Fitting a minibinder to the helix and strand of TolA

A site built from a helix beside an exposed strand asks for several kinds of chemistry at once. The strand offers backbone hydrogen bonds, hydrophobic side chains lie between the two elements, and charged and amide groups line the margins. Such is the site considered here on TolA, an inner membrane protein involved in bacterial cell envelope integrity.

The target sequence is: MNRKVYLLAATLLIGCQGNDQQSQKQKQEFRVVNSWANDFINAVMGDFSDINEYAGRSCTIRVHQPKGSHKITGMRVVEGDTRLCIAATKAIQAASDKGVLPLTPGPVGEEFPLDINP

The starting minibinder, 79 residues long, is: ENEPTLTISPKPMTDEEIDEIIEEAKKKFEEAGLPELAEKYEKEFKEFVEDLRKEGEKPLKFMVYFFFKKMFKEALKQQ

Predicted complex (target, then binder):
């Protein structure tokens, strides 16, 4: 039996003024992660000039990028259109080979899925 | 570890896609008996998205999933 979680509600009742610092820290983390994600997408897109040829197709690829590395050390196609997945793998590998993939921030794990949806 | 999904697309994410992800996340909170927290977090997330847009940044599908998954995990950790 799952117990209901009331901690966030109780926190609002007890420490409204104190929660501004915690809320700002959380917002900062989301901005860092969002900025990283934009940089990652732009880096891959920079080596994916023909992506629009695959409009309407999809591909999912799981990547492994160790902390502190600008390089992917593993890629696994999960599902999707074969031609798009081949092209996407090449674009991701090219960005990795050039060292232009940003370092993953602390809240993001070393393995994560990419959805390629032209 | 979190498993956020990055979407690589030349097309911008629509408000409808954001709303669909938010509704999916709200169902998880409701199943856990926390519908009031789901509404609170939806409001906070939409404010965050609007702040990003005012700064010229893209609101990403990845961040919708990351936000709610993190909030749900934190809520459960404190049970």
């Amino acid at each position: 039996m799952n117990r209901k979680v009331y901690l966030l509600a109780a926190t609002l009742l007890i420490g409204c003024q104190g929660n501004d610092q915690q809320s700002q820290k959380q917002k900062q983390e989301f901005r860092v992660v969002n900025s990283w994600a934009n940089d990652f997408i732009n880096a891959v897109m920079g080596d994916f000039s023909d992506i629009n040829e695959y409009a309407g197709r999809s591909c999912t690829i799981r990547v492994h990028q160790p902390k502190g590395s600008h390089k992917i050390t593993g890629m696994r196609v999960v599902e999707g259109d074969t031609r798009l997945c081949i092209a996407a793998t090449k674009a991701i590998q090219a960005a990795s080979d050039k060292g232009v993939l940003p370092l993953t921030p602390g809240p993001v794990g070393e393995e994560f899925p990419l959805d390629i949806n032209p | 570890e979190n498993e956020p999904t990055l979407t690589i697309s030349p097309k911008p994410m629509t408000d409808e896609e954001i709303d669909e992800i938010i509704e999916e996340a709200k169902k998880k909170f409701e199943e856990a008996g926390l519908p009031e927290l789901a509404e609170k977090y939806e409001k906070e997330f939409k404010e965050f998205v609007e702040d990003l847009r005012k700064e010229g940044e893209k609101p990403l599908k990845f961040m919708v999933y990351f936000f709610f998954k993190k909030m749900f995990k934190e809520a459960l950790k404190q049970q």

All structures and effects on binding described here come from computational prediction, and none has been measured. Each step makes one substitution in the baseline, the best design so far, and only an improvement is carried forward.

The first step is I8M, in the binder's strand. Ile8 rests against the target's Val44, Met45 and Ile116, while its backbone pairs with Asp115 and Asn117. The substitution is predicted to be damaging. No reliable bound arrangement emerges, perhaps because the longer, unbranched methionine suits the pocket and the strand less well than a β-branched residue.

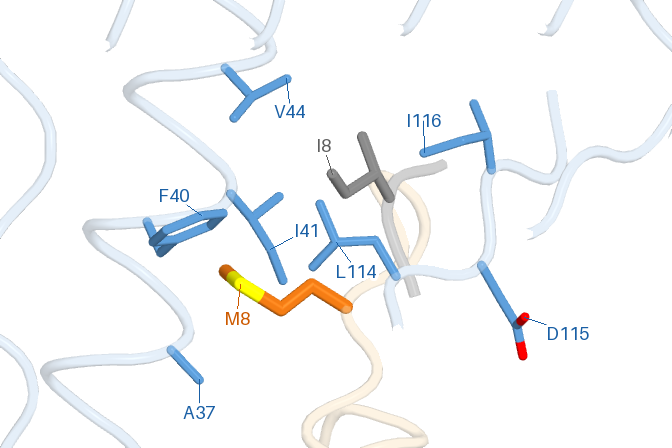
I8M laid onto the earlier pose, with the old side chain gray, the new one orange, and target residues including Val44 and Ile116 blue. In every panel, a dashed line is a polar contact in that particular model; the text follows the consensus of the predictions, so the two can differ.

E3K changes a loop residue near the binder's amino terminus, where Glu3 forms a salt bridge with the target's Arg62 and touches Pro113. This is predicted to be severely damaging. The binder can no longer be placed with confidence, and the likely cause is that attraction to Arg62 has become repulsion.

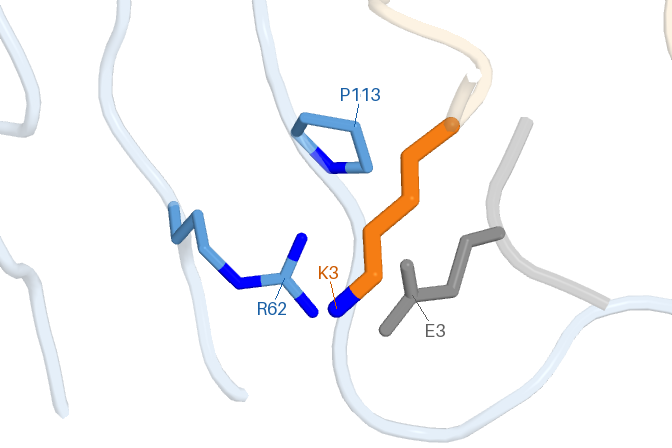
E3K laid onto the earlier pose, beside target Arg62 and Pro113.

Back in the strand, L6F replaces a leucine lodged among the target's Trp36, Ala37, Phe40, Phe112 and Leu114, with backbone hydrogen bonds to Pro113 and Asp115. The prediction is that phenylalanine is damaging. Its contacts are uncertain, but a rigid ring is probably too large for a pocket already walled with aromatic groups.

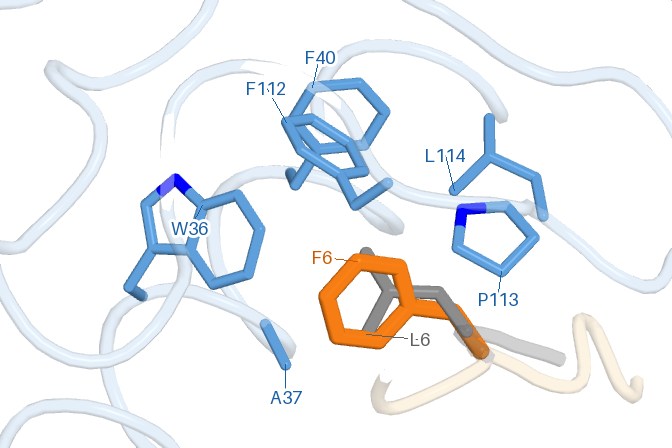
L6F among target residues including Trp36, Phe40, Phe112 and Leu114.

P59V alters the loop between the binder's second and third helices, where Pro59 has no lasting contact with TolA. It is predicted to be strongly advantageous and joins the baseline. Valine makes no lasting contact either, but the backbone of neighboring Lys58 gains a hydrogen bond to the target's Asn38. Proline's ring restricts the backbone, so its removal plausibly lets the loop settle against the target helix. A residue can thus shape an interface without being part of it.

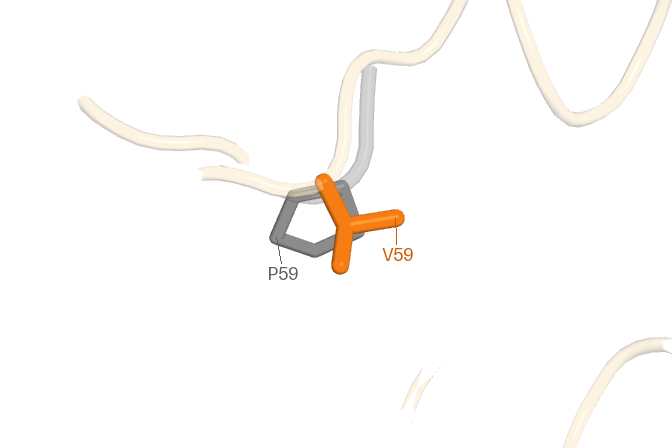
P59V, with no target residue near enough to be drawn.

In the binder's third helix, F62Y adds a hydroxyl to a ring that lies against the target's Val33 and Trp36. Tyrosine is predicted to be tolerated, with no clear gain, so Phe62 stays. The new ring meets the same two residues, suggesting that the aromatic surface does the work.

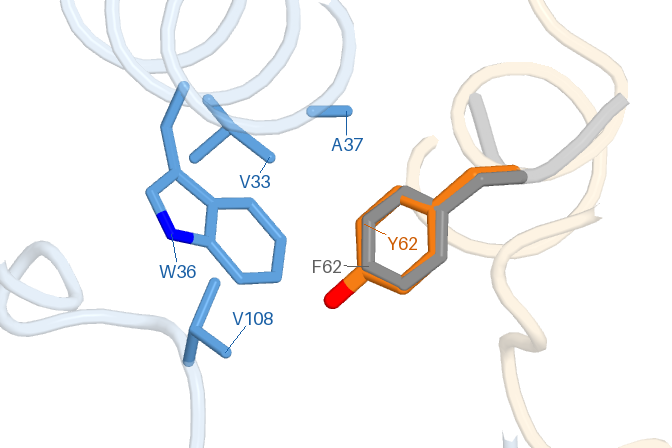
F62Y near target Val33, Trp36, Ala37 and Val108.

K58Q removes a positive charge from the binder's loop, at a residue whose backbone hydrogen bonds to the target's Asn34 and Asn38. The predicted effect is damaging. Gln58 keeps the bond to Asn34 but loses that to Asn38. Since these bonds involve the backbone, lysine's side chain may act indirectly, through its charge or its influence on loop shape.

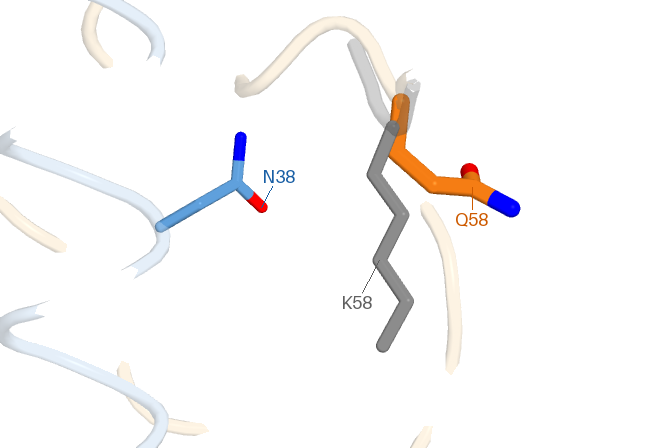
K58Q beside target Asn38.

F62R exchanges the binder's ring on target Val33 and Trp36 for a flexible, charged chain. Arginine is predicted to be highly damaging, and no dependable complex results. Given that tyrosine is accepted, this patch seems to need a hydrophobic ring and to offer little compensation for taking a charge out of water.

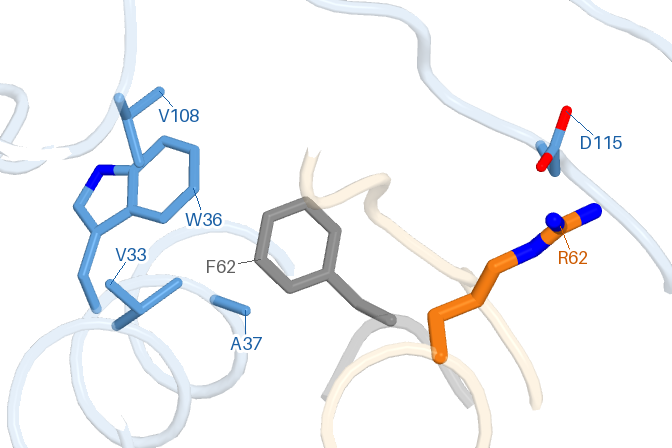
F62R with target residues including Val33, Trp36 and Val108.

The next step, L52R, lies in the binder's second helix, where Leu52 only grazes the target's Arg31 and Asn34. It is predicted to be tolerated, leaving the baseline unchanged. Arg52 lies against Arg31, bringing like charges together, and the salt bridge from binder Glu55 to Arg31 disappears. Meanwhile the binder's Pro10, Phe48 and Glu57 gain contacts with the target's Ile51, Asn34 and Ser35, respectively. The gains and losses may roughly cancel.

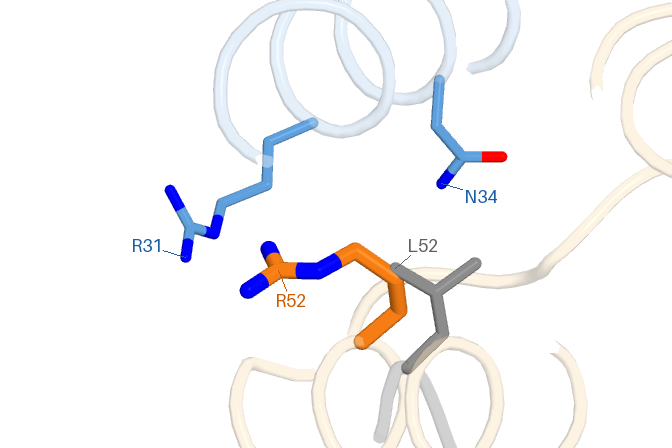
L52R near target Arg31 and Asn34.

F67Y modifies a ring in the binder's third helix that leans on the target's Phe30. The change is predicted to be neutral and is not kept. Tyr67 still meets Phe30, so the hydroxyl appears neither to disturb this aromatic contact nor to add to it.

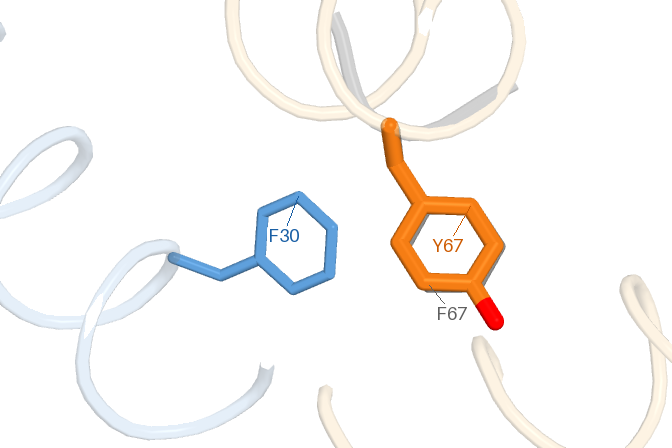
F67Y beside target Phe30.

K58H puts an imidazole at the binder loop position whose backbone engages target Asn34 and Asn38. Histidine is predicted to be damaging. Both hydrogen bonds survive, so the contacts do not explain the result. Histidine is mostly uncharged at neutral pH, however, and may share with glutamine the cost of losing lysine's charge.

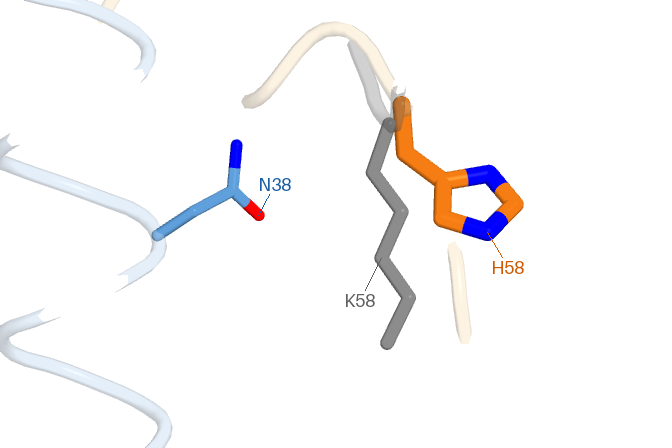
K58H beside target Asn38.

In the same loop, L60S replaces a leucine that touches the target's Ala37, Asn38 and Ile41. Serine is predicted to be greatly advantageous, and the baseline now carries P59V/L60S. Ser60 hydrogen bonds to target Asn34 through both backbone and side chain. Elsewhere, binder Phe48 gains contact with target Lys27 and binder Phe62 with target Ala37 and Val108, while binder Met63 leaves target Val33. A small polar residue probably anchors the loop and lets the nearby rings seat better, outweighing the lost leucine packing.

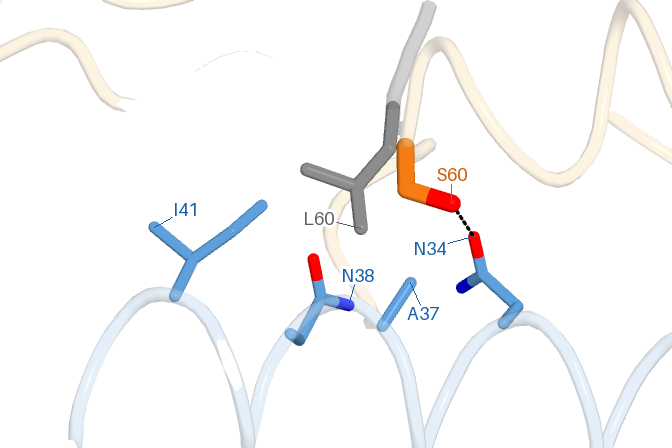
L60S with target Asn34, Ala37, Asn38 and Ile41.

L52Y brings a ring to the binder's second helix, in place of the leucine that brushes target Arg31 and Asn34. This step is predicted to be damaging. Tyr52 contacts both residues and hydrogen bonds to the backbone of Arg31, but binder Phe48 loses its own contact with that arginine. The rigid ring may crowd its neighbor in a way that the flexible Arg52 does not, although the two are tested on different baselines. Added contacts need not improve a design.

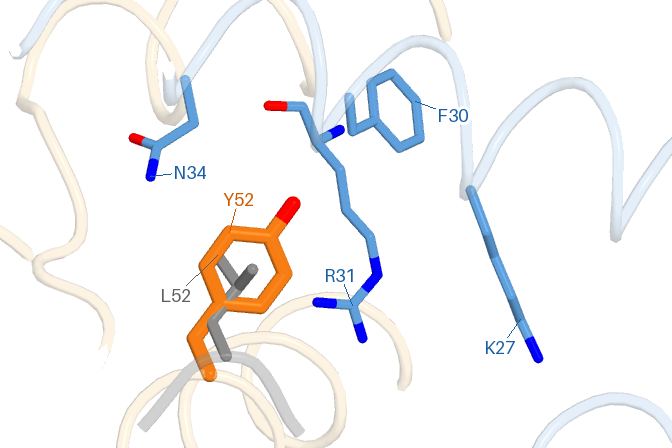
L52Y near target Lys27, Phe30, Arg31 and Asn34.

K40Q neutralizes a lysine in the binder's second helix that has no persistent partner on TolA. It is predicted to be tolerated without benefit, so Lys40 remains. Glutamine likewise finds no partner, which probably accounts for the indifference.

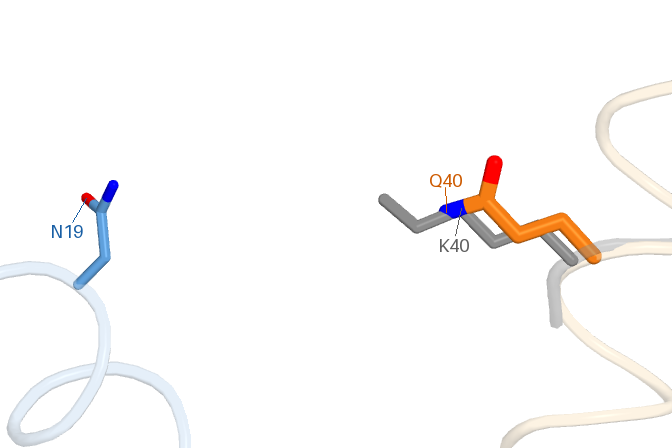
K40Q with target Asn19.

In the binder's first helix, K28R changes another lysine without a stable target contact. The predicted effect is neutral, and the baseline stands. Arginine keeps the charge and also stays out of the interface, so TolA presumably meets much the same surface.

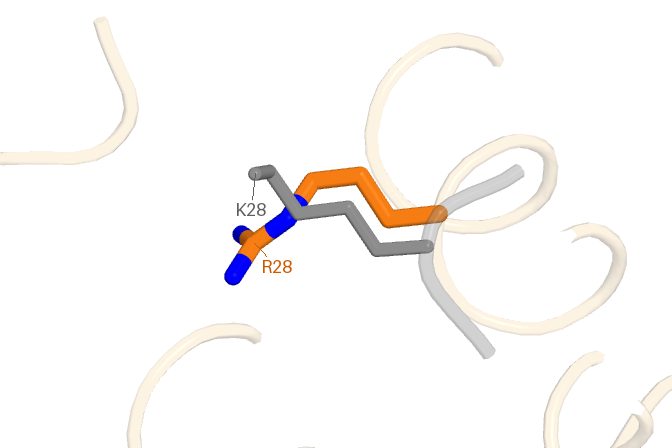
K28R, with no target residue close enough to appear.

K58R substitutes a guanidinium for the amine of binder Lys58, whose backbone bonds to target Asn34 and Asn38. Arginine is predicted to be tolerated but is not carried forward. It preserves both bonds, packs against Asn38 and adds side-chain hydrogen bonds to target Asn38 and Asn42, while binder Leu52 gains contact with target Arg31. These additions bring no clear gain. Taken with glutamine and histidine, the result suggests that a long, positively charged side chain is what matters here.

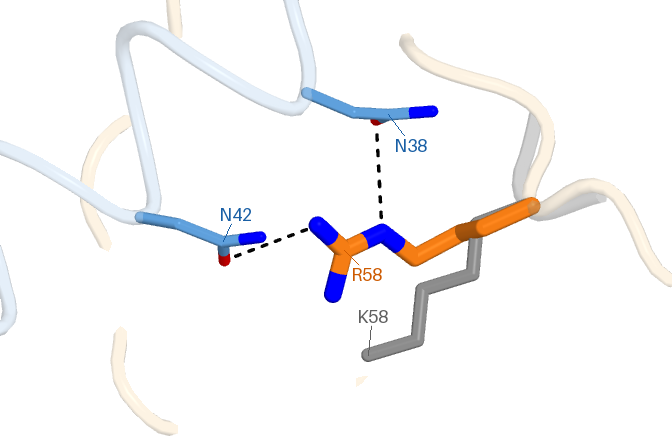
K58R near target Asn38 and Asn42.

I8V shortens the binder's strand residue that now touches target Ile41, Val44, Met45 and Ile116. Valine is predicted to be tolerated, and Ile8 is retained. Val8 gives up Ile41 and Val44 but keeps Met45, Ile116 and the backbone pairing with Asp115 and Asn117. The contrast with methionine, though drawn across different baselines, implies that β-branching matters more than filling the whole pocket.

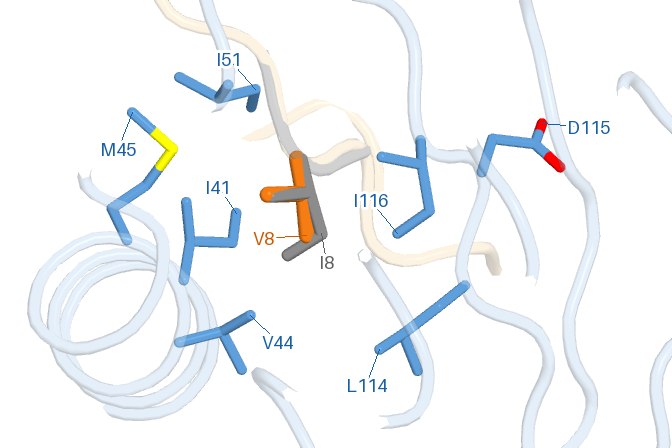
I8V among target residues including Ile41, Val44, Met45 and Ile116.

The best design overall is P59V/L60S, which is predicted to be far better than the start and has a confidently modelled interface. Its sequence is: ENEPTLTISPKPMTDEEIDEIIEEAKKKFEEAGLPELAEKYEKEFKEFVEDLRKEGEKVSKFMVYFFFKKMFKEALKQQ

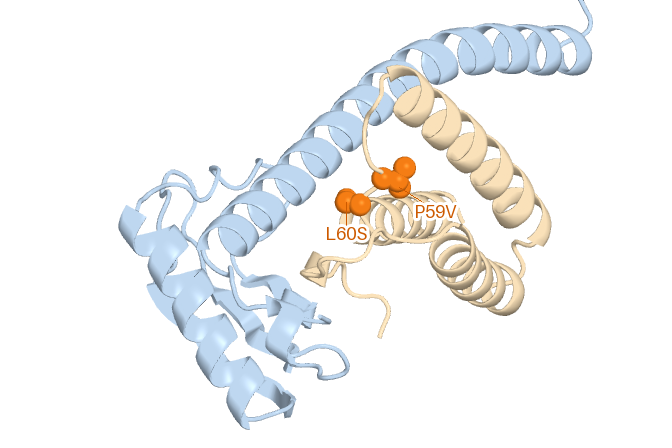
The final complex, with TolA pale blue, the binder pale orange and the P59V/L60S side chains as orange spheres.

Against this target, the predictions favor a binder strand that pairs with TolA's backbone from Pro113 to Asn117, with leucine at binder position 6 and isoleucine or valine at 8. Beside it, an acidic residue at position 3 faces target Arg62. The target helix around Phe30, Val33 and Trp36 is covered by the binder's Phe48, Phe62, Met63, Phe66 and Phe67, with tyrosine acceptable at 62 or 67. Binder Glu55 and Lys70 form flanking salt bridges to target Arg31 and Glu29, though neither is tested by substitution.

In the binder loop facing target Asn34 and Asn38, the predictions favor lysine or arginine at 58, valine over proline at 59, and a small hydrogen-bonding serine over leucine at 60. They disfavor a positive charge at 3 or 62, an aromatic ring at 6 or 52, methionine at 8, and the loss of the long basic side chain at 58.